# Changes to a minibinder against a Rhodopseudomonas palustris protein

The target is a polymerase nucleotidyl transferase domain-containing protein from Rhodopseudomonas palustris.

Target sequence: MLSDPPAVVKPSDALAAHHDRLDAILATFGMTRPRLFGSVARGEDAPGSDLDLLVDAAPGTSLYDFARAEQALERVLGCRVEIVTAGLLAPDVAARIEADLVPLR

Starting minibinder sequence: MTEEEKEEALEALRRMFAEIIDRLERSGLPEEEKRSLRELFERHFRQILDAVDNGEESVEIAARAIRKMERILDRYIERFRRR

Computed backbone of the complex, before any changes:
């Protein structure tokens, strides 16, 4: 028996339960305007899917800041989280994500 | 963490990074994109190693940050596979 056997949740369900805490947590890492992309934004997420978020990040935000933020959100949501900002992506990749964005509300 | 445990952790982080760089170089991405990603990854990797070595960051978070480089690379590569 593992310590967390049925912890695989559908990210959209986790958001419905906890979305009001995300802005505050992200703000502690200098991150604002979380917006959904990927399977959750398309309404296609399943248990075990990632929660994919695009954020605006303060200048100088490092990959370990993103890693800390992801871990903090995962602790609250119970699902894997990936956080990106446009500066970490090729412009055409960022543009495709921008086309699929859905607000968290 | 003992000095021996820290040295082993740093070596493991370097090995993870080397594998990501090897994947990048063999990826088939345009050379300009490879150069840009290499510079990005090397800069952040140096920061990650310094933070662990100085005791400013946990090995767990450092490893996650390095794996994020791999996820970034995956997004670049997947763009070309879907064409």
């Amino acid at each position: 028996m593992l310590s967390d056997p049925p912890a695989v949740v559908k990210p959209s369900d986790a958001l419905a339960a906890h979305h009001d805490r995300l802005d505050a947590i992200l703000a502690t890492f200098g991150m604002t305007r979380p917006r959904l992309f990927g399977s959750v934004a398309r309404g296609e997420d399943a248990p075990g899917s990632d929660l994919d978020l695009l954020v605006d990040a303060a200048p100088g935000t490092s990959l370990y800041d993103f890693a800390r933020a992801e871990q903090a959100l995962e602790r609250v949501l119970g699902c894997r989280v990936e956080i990106v900002t446009a500066g970490l992506l090729a412009p055409d990749v960022a543009a495709r994500i921008e086309a699929d964005l859905v607000p968290l509300r | 963490m003992t000095e021996e445990e820290k040295e082993e952790a740093l070596e493991a982080l370097r090995r993870m990074f080397a594998e990501i760089i090897d994947r990048l170089e063999r990826s088939g991405l345009p050379e300009e994109e490879k150069r840009s990603l290499r510079e990005l990854f090397e800069r952040h990797f140096r920061q990650i190693l310094d933070a662990v070595d100085n005791g400013e960051e946990s090995v767990e978070i450092a490893a996650r940050a390095i794996r994020k480089m791999e996820r970034i690379l995956d997004r670049y590569i997947e763009r070309f596979r879907r064409r």

All structures here are modeled, and every effect on binding is a prediction rather than a measurement.

## L40M and Y76M

The first mutant combines L40M in binder helix 2 with Y76M in helix 3, and is predicted to bind worse than the starting design. Binder Y76 rests against target L89 and A90 and hydrogen-bonds to the A90 backbone. Methionine keeps the packing but loses the bond, while binder position 40 only grazes target L88 with either side chain. The lost bond is a plausible cause, although the changes are not separated. The starting sequence remains the working design.

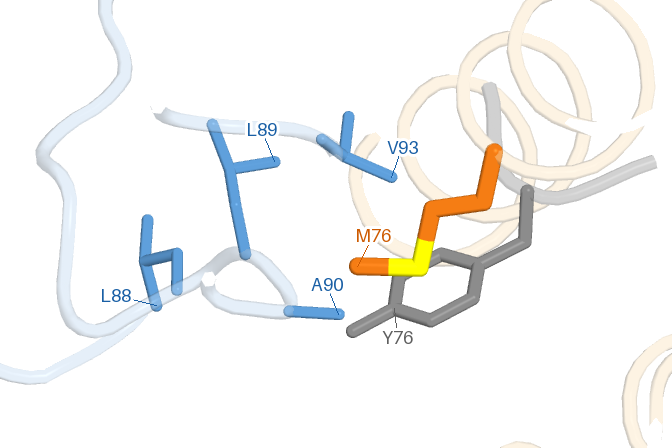
Y76M near target L88, L89, A90 and V93, with the old side chain gray, the new one orange and target residues blue. The close-ups each come from a single predicted structure, whose polar contacts are dashed; only those that persist from model to model count as bonds in the text.

## M69I and R79E

With M69I and R79E, both in helix 3, the mutant ranks lower and is set aside. Binder position 69 touches target L63 either way. Binder R79 lies against target D92 and V93 and forms a salt bridge with D92, whereas glutamate merely brushes target R96. Farther off, binder R64 loses its hydrogen bond to the target V81 backbone. Reversing the charge near an aspartate may be costly, but M69I could also contribute.

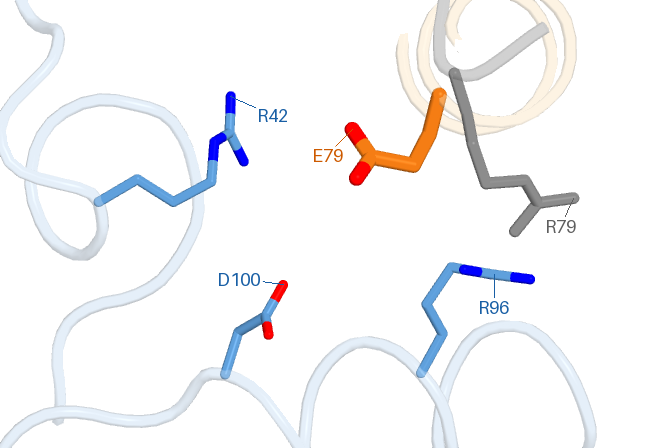
R79E with target R42, R96 and D100, the old binder laid onto the new pose.

## R71I and R79A

Replacing two helix 3 arginines through R71I and R79A leaves predicted binding about the same. Binder I71 touches target E82 without the former salt bridge, but also removes a positive charge from beside target R80. Binder A79 retains contact with target V93, and binder R83 takes over the pairing with target D92. These gains and losses may offset each other. Neither change is kept.

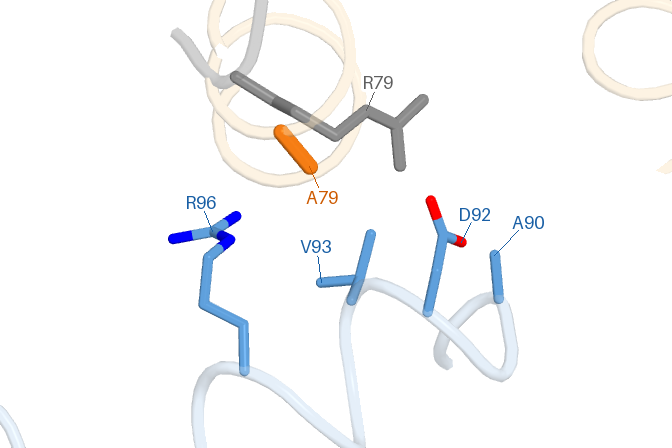
R79A beside target A90, D92, V93 and R96.

## Y76I and R79M

The helix 3 pair Y76I and R79M is computed to be strongly unfavorable. Binder I76 touches target V93, giving up the tyrosine's packing and backbone hydrogen bond at the target L89–A90 loop. Binder M79 reaches target V93 and I97 but cannot form a salt bridge with D92. The new nonpolar contacts apparently do not repay the lost hold on this loop, and the working design stands.

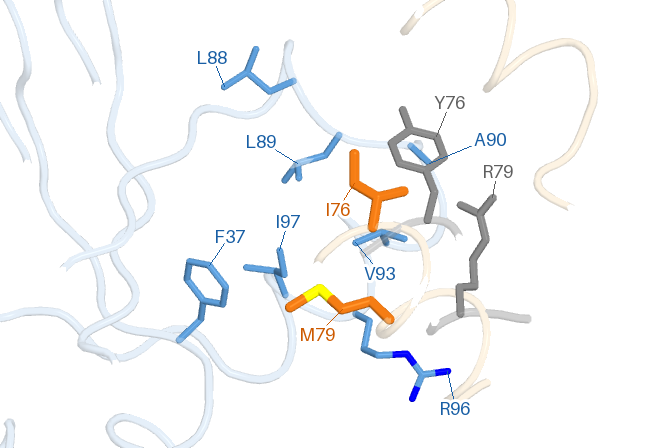
Y76I and R79M among target F37, L88, L89, A90, V93, R96 and I97.

## R79Y

For R79Y alone, near the end of helix 3, the predicted effect is negative. The tyrosine lies against target D92, V93 and R96, and a hydrogen bond to D92 replaces the salt bridge. A neutral hydroxyl may be a poorer partner for that carboxylate. The earlier alanine mutant suggests that the arginine can be spared when other interactions compensate, which tyrosine's seem not to do. Binder R79 stays.

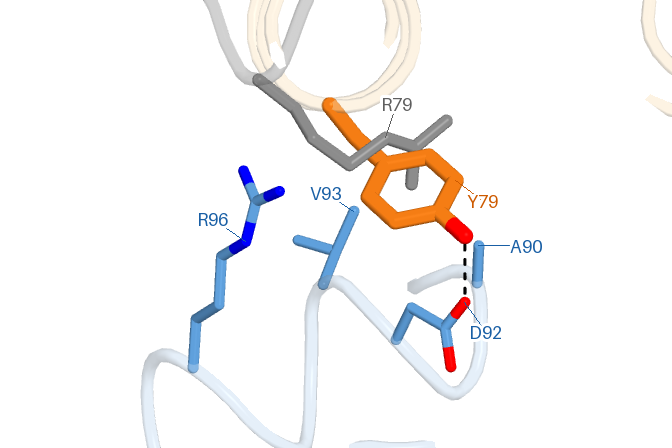
R79Y next to target A90, D92, V93 and R96.

## H44N

H44N, in helix 2, is predicted to bind better. Both histidine and asparagine touch target L63 and hydrogen-bond to its backbone, and only histidine also leans on target S62. The contacts therefore do not explain the gain, though an amide may satisfy this backbone site more comfortably than a ring. N44 enters the working design.

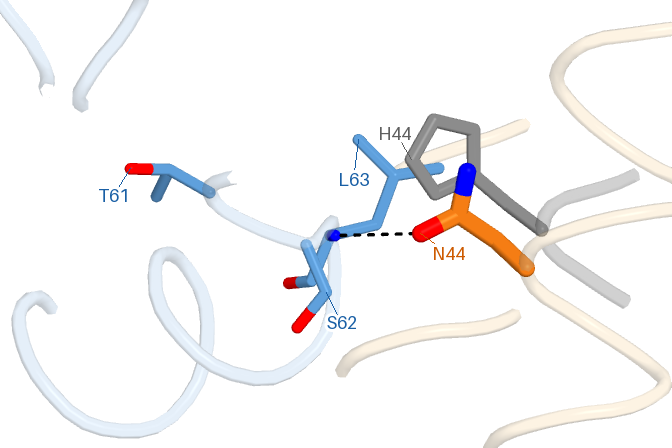
H44N alongside target T61, S62 and L63.

## K68W

The K68W mutant, altered in the middle of helix 3, ranks far lower than the new working design. Binder K68 forms salt bridges with target E70 and E82 and a hydrogen bond to the I83 backbone. Tryptophan preserves that bond and contacts target L63, F66 and L88, but offers the glutamates no charge. Binder N44 and R64 also lose their bonds to the target backbone. The site appears to favor a slender cation over a bulky ring, and K68 is retained.

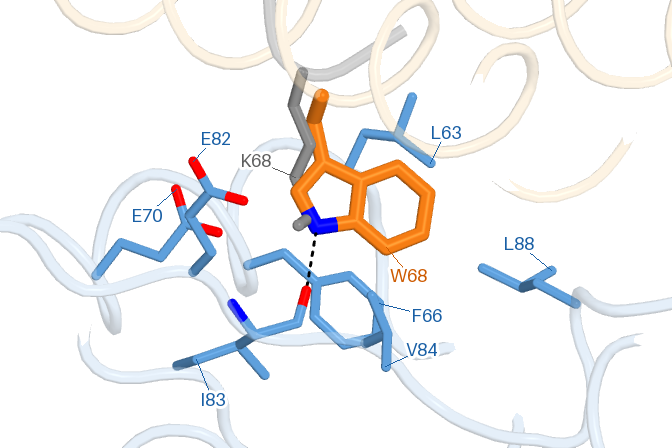
K68W amid target L63, F66, E70, E82, I83, V84 and L88.

## A63E and Y76W

Together, A63E and Y76W in helix 3 are computed to be roughly neutral. Binder position 63 makes no lasting target contact in either form. Binder W76 keeps the packing against target L89 and A90, while its hydrogen bond goes to the backbone of L88 instead of A90. Tryptophan, like tyrosine, combines an aromatic face with a hydrogen-bond donor, which may explain why it is tolerated. Neither change is adopted from this mutant.

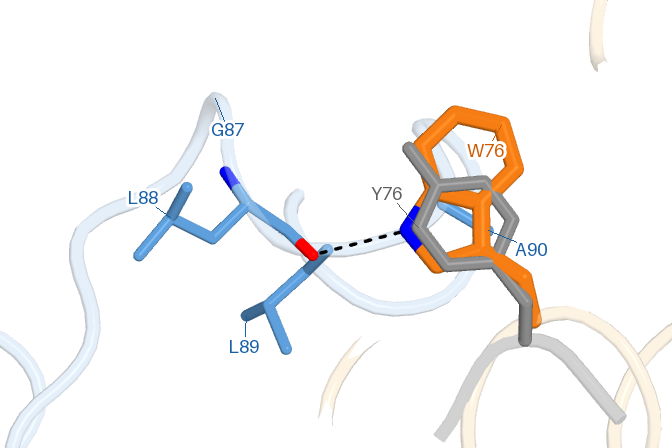
Y76W against target G87, L88, L89 and A90.

## R64W and A65M

The neighboring helix 3 changes R64W and A65M have a strongly negative predicted effect. Binder R64 pairs with target E70 and E74 and hydrogen-bonds to the V81 backbone. Tryptophan forfeits these polar interactions and simply lies against target A67, Q71 and E74. Binder M65 touches target L63 as well as Y64. Lost charge pairing is a likely cost, and added bulk at position 65 may be another. Both changes are discarded.

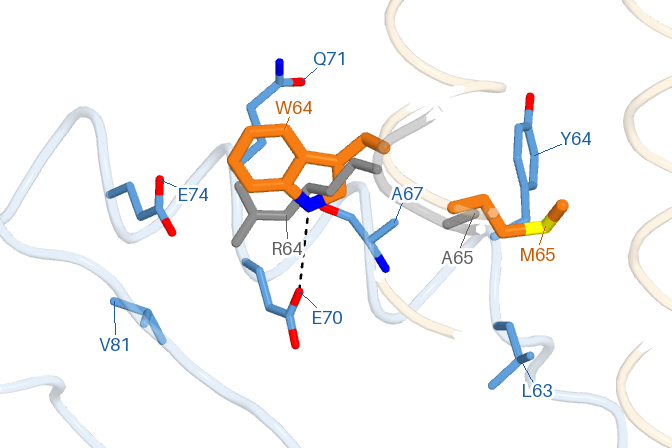
R64W and A65M facing target L63, Y64, A67, E70, Q71, E74 and V81.

## D50A

D50A, in helix 2, makes no appreciable difference to predicted binding. Neither aspartate nor alanine holds a contact with the target, so this charge seems to matter little for recognition. The working design keeps D50.

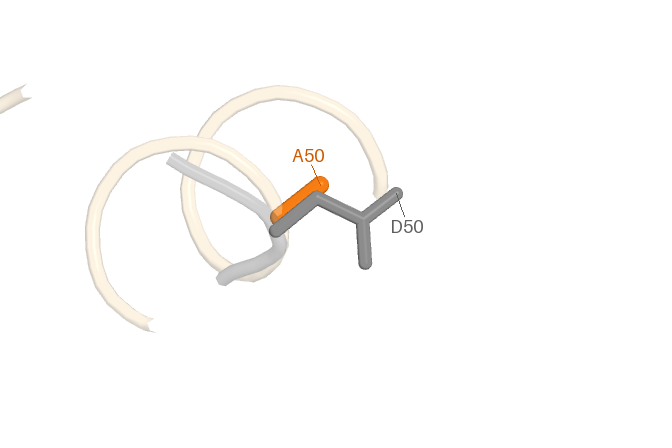
D50A, with no target residue close enough to be drawn.

## N44Q and R82Q

A mutant carrying N44Q in helix 2 and R82Q in helix 3 ranks about level with the working design and is not carried forward. Binder Q44 keeps the hydrogen bond to the target L63 backbone and touches S62, as histidine did. This suggests that the earlier gain owes more to the amide than to leaving S62. R82Q removes a positive charge near target R42, without evident benefit in this pairing.

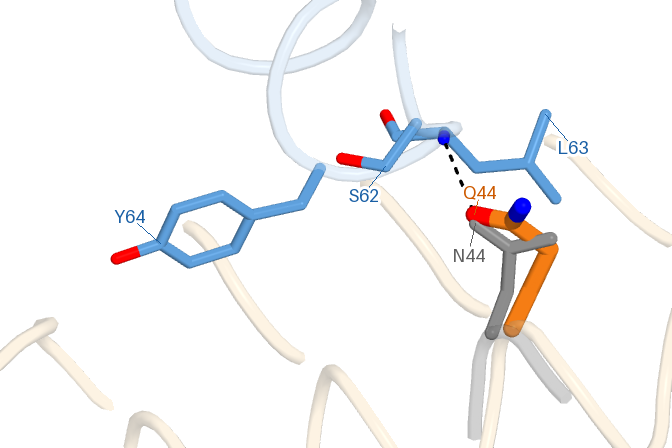
N44Q near target S62, L63 and Y64.

## S58A and Y76W

Combining S58A and Y76W, toward opposite ends of helix 3, is computed to be favorable. Binder W76 again bonds to the target L88 backbone. Binder S58 has no stable target contact, whereas alanine lightly touches target Y64. Nearby, binder I61 shifts from target Q71 onto Y64 and A67, and binder E57 loses its salt bridge with target R68.

Because Y76W is neutral alongside A63E, a better nonpolar fit around target Y64 is a reasonable explanation, but S58A is not tested alone. Both changes join the working design.

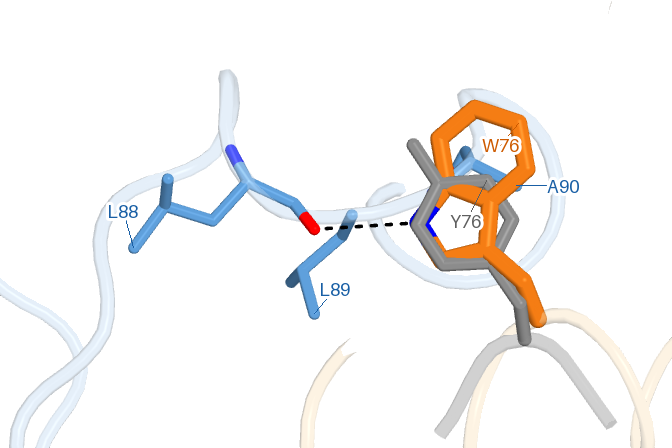
Y76W beside target L88, L89 and A90.

## S36Y and A51I

With S36Y and A51I in helix 2, the mutant ranks higher. Binder Y36 reaches the backbone of target G87 with a hydrogen bond, where serine has no persistent contact. Binder I51 meets target Y64, as alanine does, but offers the ring more hydrocarbon surface. Either change could supply the gain, which comes despite binder L40 losing contact with target L88. Both are carried forward.

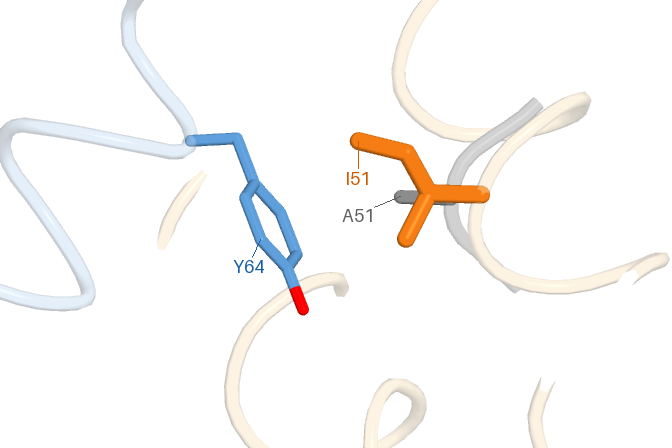
A51I next to target Y64.

## R79W

The predicted effect of R79W, late in helix 3, is negligible. Tryptophan gives up the salt bridge with target D92 and spreads across target A90, D92, V93 and R96. Its broad ring may recover what the lost charge costs, as the smaller tyrosine does not in an earlier background. The working design retains arginine.

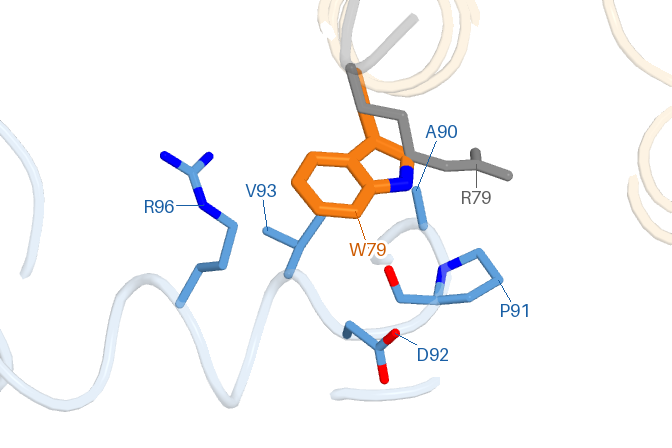
R79W with target A90, P91, D92, V93 and R96.

## V59A and R82A

Trimming two helix 3 side chains with V59A and R82A leaves the ranking essentially unchanged. Neither binder position engages the target before or after, which fits the neutral result. The changes are not kept.

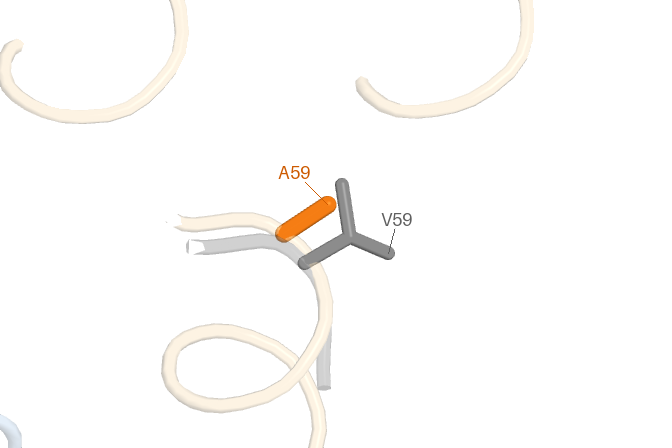
V59A, with no target residue within drawing range.

## I51V and A65F

The mutant with I51V in helix 2 and A65F in helix 3 is predicted to bind much worse. Binder V51 still meets target Y64. Binder A65 sits just at the surface of target L63, Y64 and A67, and phenylalanine presses against L63. Next door, binder R64 loses its salt bridge with target E70 and its bond to the V81 backbone. The large ring may disturb the seating of the helix, consistent with the A65M mutant, although neither isolates position 65. Both changes are dropped.

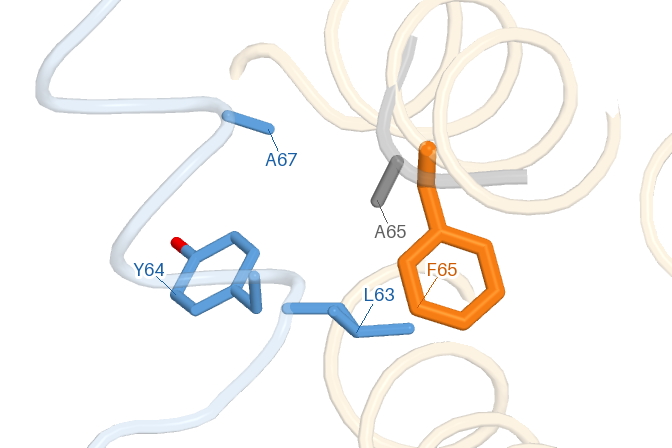
A65F facing target L63, Y64 and A67.

## The design with S36Y, H44N, A51I, S58A and Y76W

The best design overall carries these five changes. It ranks far higher than the start, and its interface is predicted with confidence.

Final sequence: MTEEEKEEALEALRRMFAEIIDRLERSGLPEEEKRYLRELFERNFRQILDIVDNGEEAVEIAARAIRKMERILDRWIERFRRR

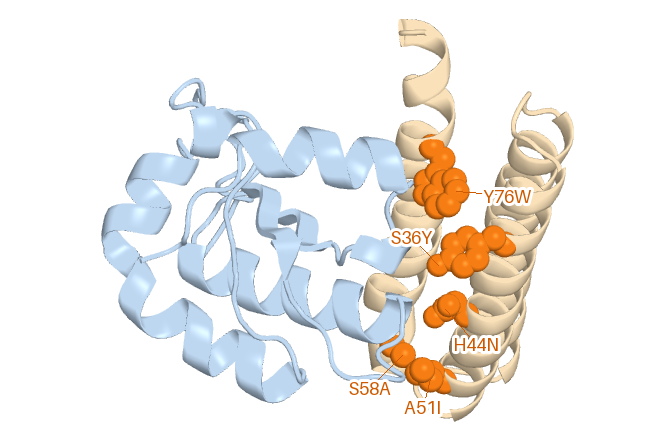
The whole final complex, with the target pale blue, the binder pale orange and side chains that differ from the start as orange spheres.

## What this target wants from a binder

The predictions favor a positively charged center on helix 3. Binder R64 and K68 pair with the target's acidic patch of E70, E74 and E82 and bond to the backbone of the adjoining strand. Binder R71, R75 and R79 add further salt bridges, although R71 and R79 can be exchanged in some contexts.

Beside this center, nonpolar side chains are favored. Binder I48, I51, A58 and I61 gather around target Y64, while binder M69 and I72 cover target L63.

The target's accessible backbone calls for hydrogen-bonding partners. The favored set is an amide at binder position 44 for target L63, tryptophan or tyrosine at binder position 76 for the target L88–A90 loop, and possibly tyrosine at binder position 36 for target G87.

The predictions argue against tryptophan in place of binder K68 and tyrosine in place of R79. With less certainty, because the changes come in pairs, they also disfavor tryptophan at binder position 64, large side chains at 65, nonaromatic ones at 76 and a negative charge at 79. Binder positions 50, 59, 63 and 82, which make little or no target contact, show no predicted gain from the changes tried.